Mutations of a nanobody directed at a muconolactone isomerase domain-containing protein

An acidic surface with an exposed strand poses a chemical problem for a binder: carboxylates and backbone groups that give up water need new partners, and the nonpolar patches between them need a close fit. The site examined here, on a muconolactone isomerase domain-containing protein from a Chlorobiota bacterium, was of this kind. No binder was made or assayed, and all structures and binding effects were computed.

Target sequence, possibly one domain of the protein: MKCFMITVALPGTFTPEFSSLIPPQRAYINKLMGRGIVSTYTLSADRTKLWIIMFGEDMEEIEECLSKFPMQRYMDAEIDEVMFHNNAAHYVFPMSLN

Starting nanobody: QVQLQESGGGVVGPGGSLRLACAFSGRMHINTSIAWFRQTPGEERDFVAAIALLDGSLSYGDFVEGRFTITRDNAKNTVNLQMNFLKPEDTADYYCAAIITYVNGEIETYWGQGTQVTVSS

Structure prediction before any mutation:
Amino acid sequence: MKCFMITVALPGTFTPEFSSLIPPQRAYINKLMGRGIVSTYTLSADRTKLWIIMFGEDMEEIEECLSKFPMQRYMDAEIDEVMFHNNAAHYVFPMSLN
Amino acid sequence: QVQLQESGGGVVGPGGSLRLACAFSGRMHINTSIAWFRQTPGEERDFVAAIALLDGSLSYGDFVEGRFTITRDNAKNTVNLQMNFLKPEDTADYYCAAIITYVNGEIETYWGQGTQVTVSS
């Protein structure tokens, strides 16, 4: 199992055609997150950059997953294999344990 | 930046076979095709074969006429060119290339260093 950083450039202009793909795109990402293939999905505030952490056996598996993104034809994606990916476990303890 | 390293060139007799390999590594754009070109001295580079990494689409130059096969080995991140029924006119420097097609239509090409194939008479 290998880890990949996907850096995506998205269009700066939102056409109706592009915007119509937003709901199915989010559904597909949620599916991949539920399967453990995607761990991080991060969109820039101006919505022109998207960063994704994915897991797979090889580059071809990652490419196949990316090929099925509803927005694929609008995405300039760069794929880097990374040595490791660490997330902080973000536990928010209730301040009142009453 | 993608890095390319060719191997497998050499000398064979007419009718022989060779297998070239192109190892690719580094940052990879999703719309990359890995291609083989060949060049004889004083000539422009001729397209031999390509495989698109995204969907596996293949293409071949007309002169190949079914003699060469391009394949991808996902475990090794290599693209291989199996060359059969080699002719003296196949003698050339063979180059691996990574061809990136961006959404805006721009094309960027990265070249390997080349490997020599000689088909002796």
């Amino acid at each position: 199992m290998k880890c990949f950083m996907i850096t995506v450039a998205l269009p700066g202009t939102f056409t109706p055609e592009f915007s119509s793909l937003i709901p199915p795109q989010r559904a597909y990402i949620n599916k991949l997150m539920g399967r453990g293939i995607v761990s991080t999905y991060t969109l820039s505030a101006d919505r022109t950059k998207l960063w994704i952490i994915m897991f797979g056996e090889d580059m071809e598996e990652i490419e196949e997953c990316l090929s099925k993104f509803p927005m694929q034809r609008y995405m300039d994606a760069e794929i880097d294999e990374v040595m490791f990916h660490n997330n902080a476990a973000h536990y928010v303890f209730p301040m009142s344990l009453n | 930046q993608v890095q390319l390293q060719e191997s497998g060139g050499g000398v064979v007799g007419p009718g022989g076979s060779l297998r070239l390999a192109c190892a690719f590594s580094g940052r990879m754009h999703i719309n990359t095709s890995i291609a083989w070109f060949r060049q004889t001295p004083g000539e422009e580079r001729d397209f031999v074969a390509a495989i698109a990494l995204l969907d596996g689409s293949l293409s071949y130059g007309d002169f190949v006429e079914g003699r060469f096969t391009i394949t991808r080995d996902n475990a090794k991140n290599t693209v291989n060119l199996q060359m059969n029924f080699l002719k003296p006119e196949d003698t050339a420097d063979y180059y691996c290339a990574a061809i990136i097609t961006y959404v805006n239509g721009e094309i960027e090409t990265y070249w390997g260093q080349g490997t020599q194939v000689t088909v002796s008479s």

Residues are numbered sequentially along each chain, not by an antibody scheme. The site comprised the target's strand from D76 to D80 and neighboring helical residues, including M59, E60, E63, L66, S67 and Y74. The nanobody met it with all three CDRs and framework residues R72 and N74. Each variant carried one binder mutation and was compared with its parent, the best design at that point.

For the binder carrying R27N in CDR1, predicted association was strongly disfavored relative to the parent. R27 had lain against the target's E78 and D80 and formed a salt bridge with D80, whereas the variant could not be placed reliably. A short, neutral amide presumably lacked the reach and charge to pair with that carboxylate.

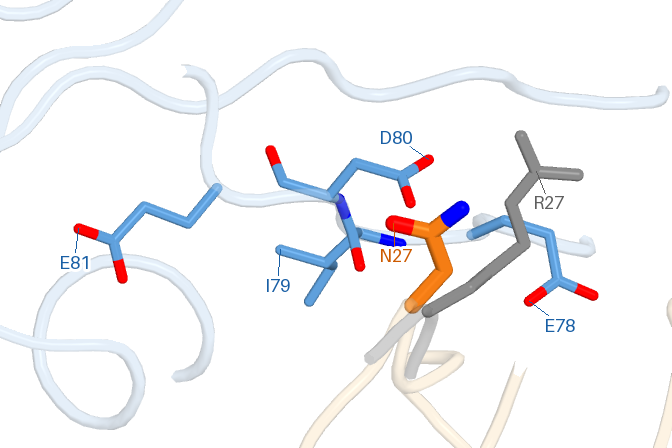
R27N overlaid on the parent's pose near target E78 and D80, with the old side chain gray, the new one orange and target residues blue. Here and below, any dashes link polar atoms that lie close in one sampled model; a bond that most other predictions lack is treated as absent in the text.

The binder was changed by H29L, also in CDR1, and a large impairment of binding was predicted. H29 had hydrogen-bonded to the target's D76, touched D76 and E78, and made a backbone hydrogen bond to E78. No dependable pose emerged with leucine, which suggested that the imidazole's fit and hydrogen bonding between the two acids mattered.

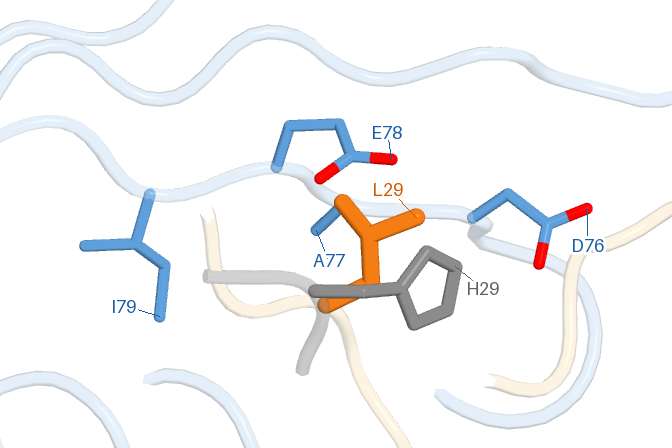
H29L overlaid on the parent's pose beside target D76, A77 and E78.

The CDR1 mutation I30W greatly weakened modelled binding. I30 had nestled against the target's E63, L66 and A77, its backbone hydrogen-bonded to that of A77. The variant's position was uncertain, probably because an indole was too large for this space between helix and strand.

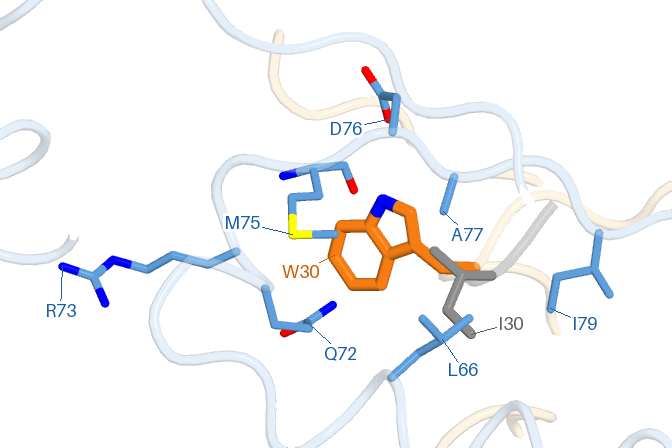
I30W overlaid on the parent's pose near target L66, M75 and A77.

Carrying T101I in CDR3, the binder was predicted to bind far worse than the parent. T101 had only grazed the target's D76, yet the variant had no well-defined pose. So slight a contact did not explain the loss, although the hydroxyl may have supported the loop's shape.

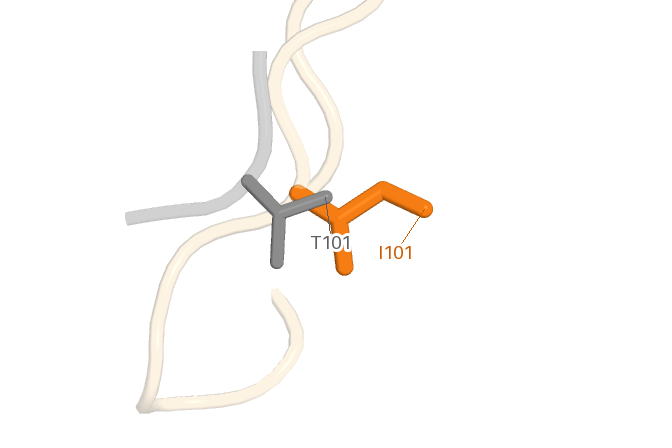
T101I overlaid on the parent's pose, with no target residue close enough to be drawn.

According to the model, M28I in CDR1 likely enhanced binding, and it was carried forward. Like methionine, isoleucine rested against the target's M59 and made a backbone-to-backbone hydrogen bond with I79. The unchanged contacts did not account for the gain, but a β-branched residue favors an extended backbone and may have steadied the strand pairing.

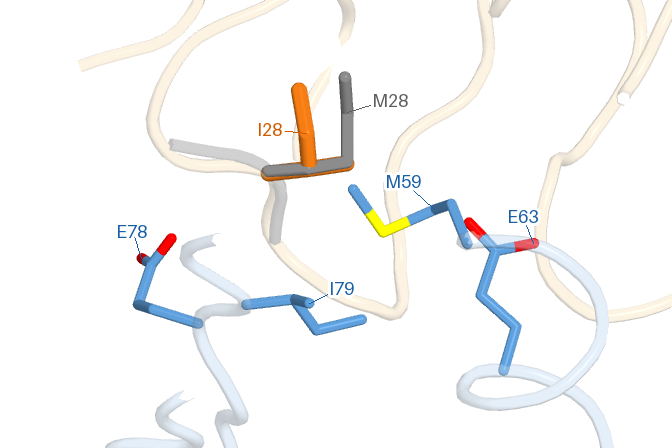
M28I with target M59, E63, E78 and I79.

L54I in CDR2 left predicted binding essentially unchanged and was not kept. Leucine had touched the target's helix at S67, and isoleucine touched both S67 and Q72. The two isomers apparently covered this surface about equally well, despite the added contact.

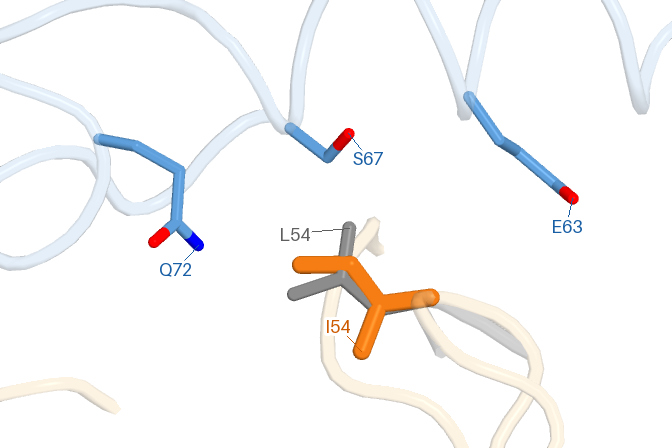
L54I with target E63, S67 and Q72.

For the binder carrying I107T in CDR3, computed association was favored over the parent, and this variant became the new parent. Neither residue made a persistent contact with the target, so the interface offered no explanation. A smaller, more polar side chain may simply have suited the loop better.

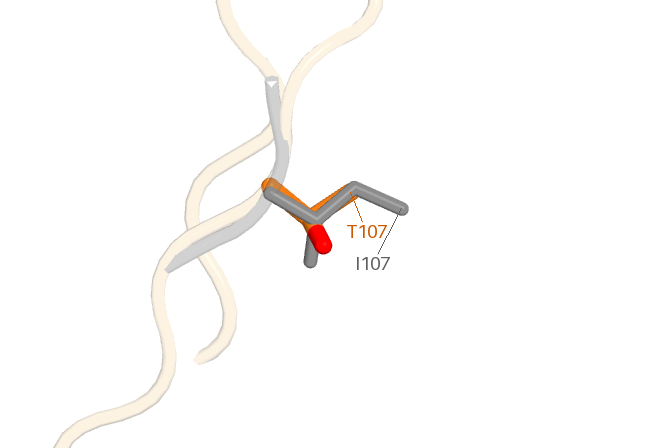
I107T, with no target residue close enough to be drawn.

The binder was next changed by L54Y, for which the model indicated a severe impairment. In place of the leucine contact with the target's S67, the variant gave no trustworthy arrangement of the complex. A position that accepted leucine and isoleucine may have had too little room for an aromatic ring.

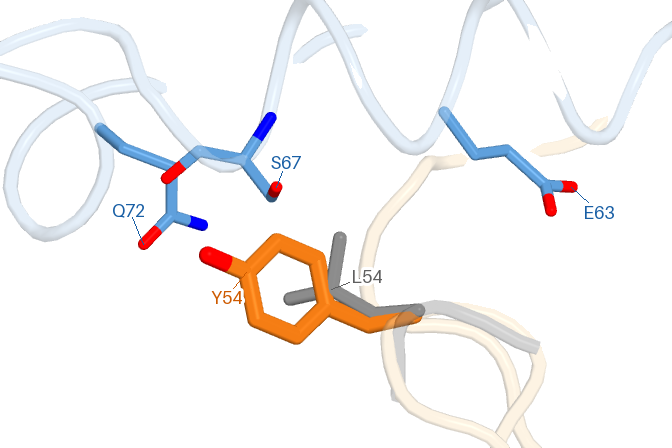
L54Y overlaid on the parent's pose near target E63, S67 and Q72.

In CDR1, R27L sharply weakened predicted binding. Leucine could not reproduce arginine's salt bridge to the target's D80, and the variant was not docked with any certainty. Polar and nonpolar neutral replacements had now both fared badly, pointing to a need for a long, positively charged side chain beside E78 and D80.

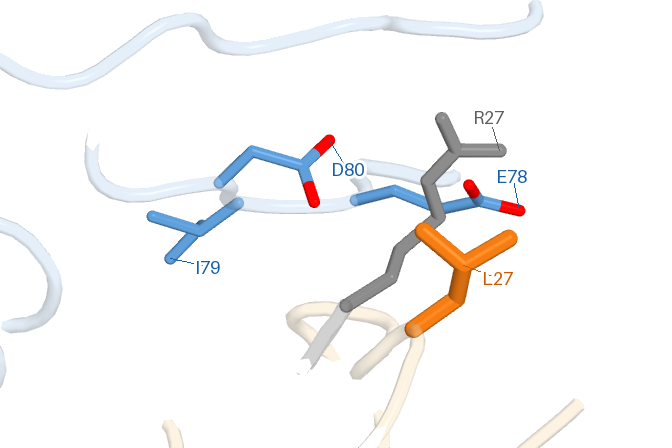
R27L with target E78, I79 and D80.

Carrying L54I, now on the M28I/I107T background, the binder was expected to bind much like its parent. Isoleucine retained leucine's contact with the target's S67, this time without the one to Q72. The exchange again appeared conservative, and leucine stayed.

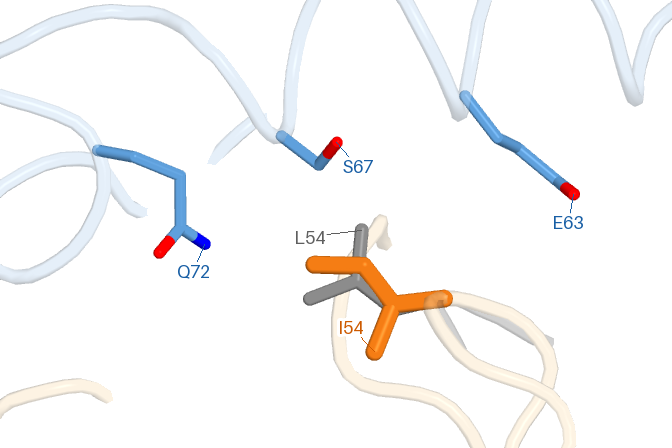
L54I on the M28I/I107T background, with target E63, S67 and Q72.

The model suggested that L54Q likely diminished binding by a wide margin. The parent's leucine lay against the target's S67, but the glutamine variant had no reliable placement. Since glutamine is near leucine in size, the position seemed to need aliphatic character as well as moderate bulk.

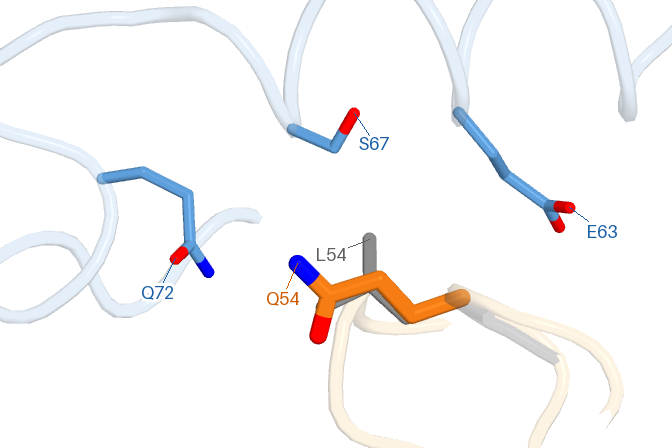
L54Q overlaid on the parent's pose near target E63, S67 and Q72.

Y102Q in CDR3 substantially weakened computed binding. Glutamine still touched the target's D76, as tyrosine had, but the neighboring binder residue V103 lost a contact with the target's M75. The broad, rigid ring may have helped seat CDR3 in a way that a flexible amide could not.

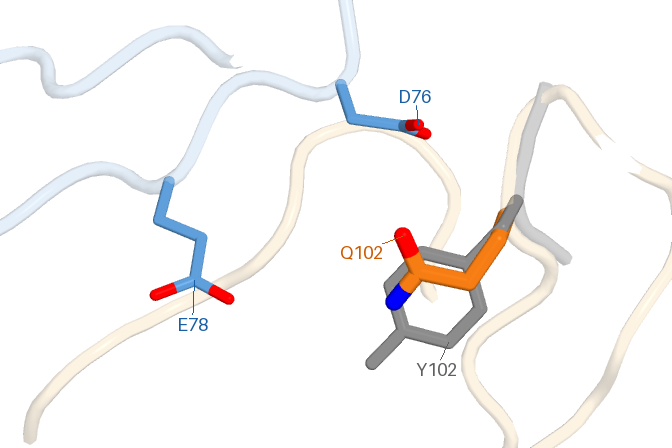
Y102Q with target D76 and E78.

For the binder carrying A52K in CDR2, predicted association was favored over the parent, and the mutation was retained. Neither alanine nor lysine consistently touched the target, but the binder's L54 gained a contact with the target's E63. The benefit was plausibly indirect, arising from a small shift of CDR2 or from added positive charge facing an acidic site.

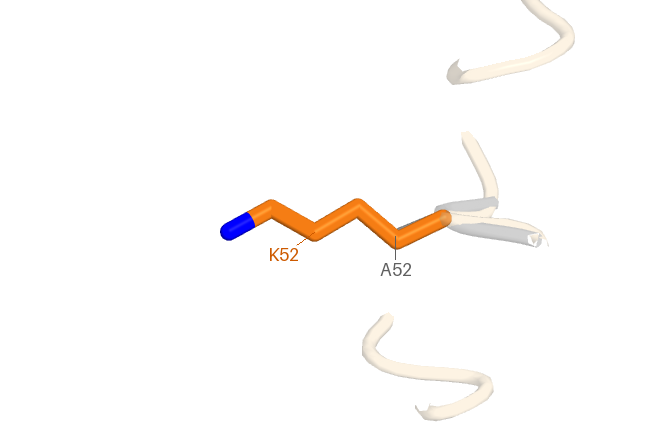
A52K, with no target residue close enough to be drawn.

The binder was then changed by I28G, and a large predicted impairment followed. Glycine kept the backbone hydrogen bond to the target's I79 but gave up the contact with M59. The binder's H29 lost its contact and backbone hydrogen bond with the target's E78, and its I30 no longer touched E63. A new salt bridge from binder R27 to target E78 did not compensate. Removing the side chain appeared to loosen CDR1 as a whole, consistent with the advantage of isoleucine over methionine.

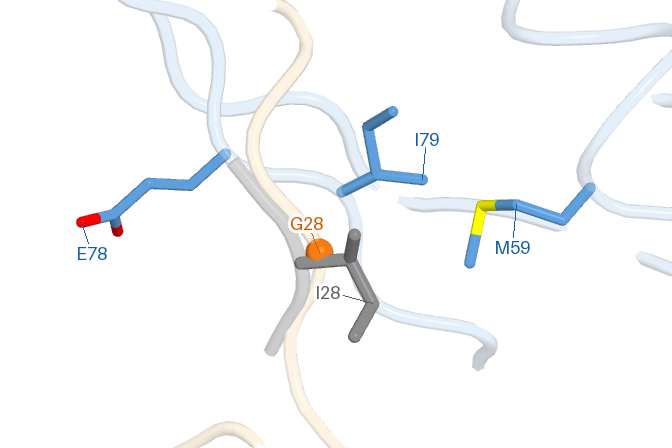
I28G with target M59, E78 and I79.

The CDR1 mutation H29R greatly weakened modelled binding. Histidine had hydrogen-bonded to the target's D76 and lain against E78, whereas the arginine variant could not be positioned dependably, despite a charge complementary to both. Taken with H29L, this implied that the compact shape and hydrogen-bond geometry of histidine counted for more than charge alone.

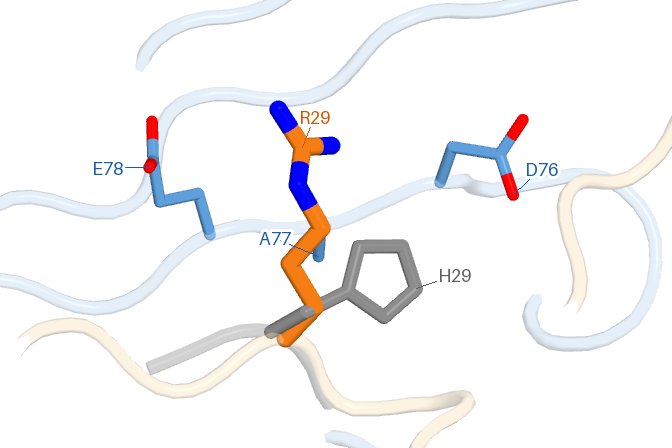
H29R with target D76, A77 and E78.

Carrying N31L in CDR1, the binder was predicted to bind much worse than the parent. N31 had no lasting contact with the target, yet the variant yielded no credible pose. The contacts left this unexplained, though asparagine often stabilizes loops by hydrogen-bonding to nearby backbone.

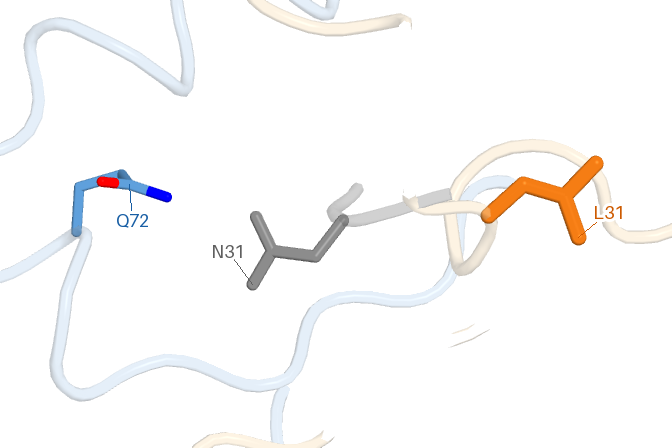
N31L overlaid on the parent's pose near target Q72.

From the model, Y102N likely diminished binding, though less severely than Y102Q had against its own parent. Asparagine only brushed the target's D76, against which tyrosine had rested, and the binder's H29 lost its backbone hydrogen bond to the target's E78. Both amides thus disturbed contacts beyond their own, suggesting that the ring braced the surrounding interface.

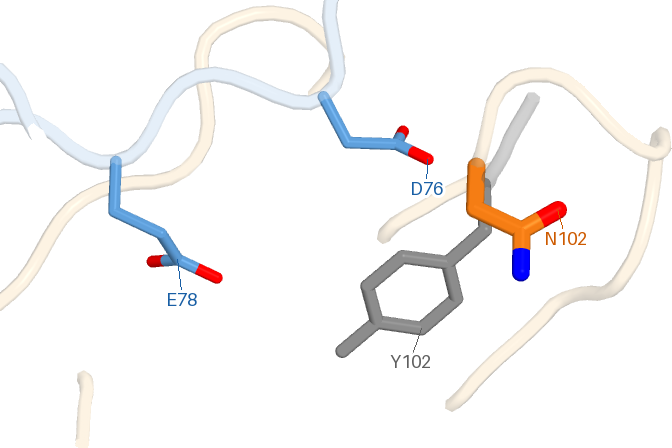
Y102N with target D76 and E78.

The best design overall carried M28I/A52K/I107T and was predicted to bind far better than the starting nanobody, with a confidently modelled interface.

Final nanobody: QVQLQESGGGVVGPGGSLRLACAFSGRIHINTSIAWFRQTPGEERDFVAAIKLLDGSLSYGDFVEGRFTITRDNAKNTVNLQMNFLKPEDTADYYCAAIITYVNGETETYWGQGTQVTVSS

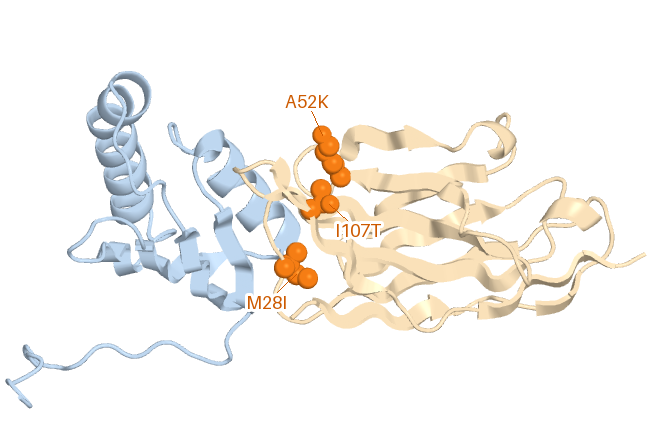
The final complex, with the target pale blue, the binder pale orange and the side chains that differ from the start as orange spheres.

The predictions favored a binder whose CDR1 paired with the target's strand through backbone hydrogen bonds to A77 and I79. Along that loop they favored a long cation (R27) for the target's D80, a branched nonpolar residue (I28) against M59, an imidazole (H29) between D76 and E78, and a compact aliphatic residue (I30) beside L66. Elsewhere the model preferred leucine or isoleucine at binder position 54, against the target's S67, and tyrosine at 102, against D76. Three unvaried binder residues completed the interface: R72 formed a salt bridge with the target's E63, N74 hydrogen-bonded to E60, and V103 lay along Y74 to D76.

Away from direct contact, the predictions favored K52 and T107 in the binder and disfavored nonpolar replacements for N31 and T101. They also argued against neutral residues at 27, glycine at 28, leucine or arginine at 29, bulky aromatics at 30 or 54, and amides at 54 or 102.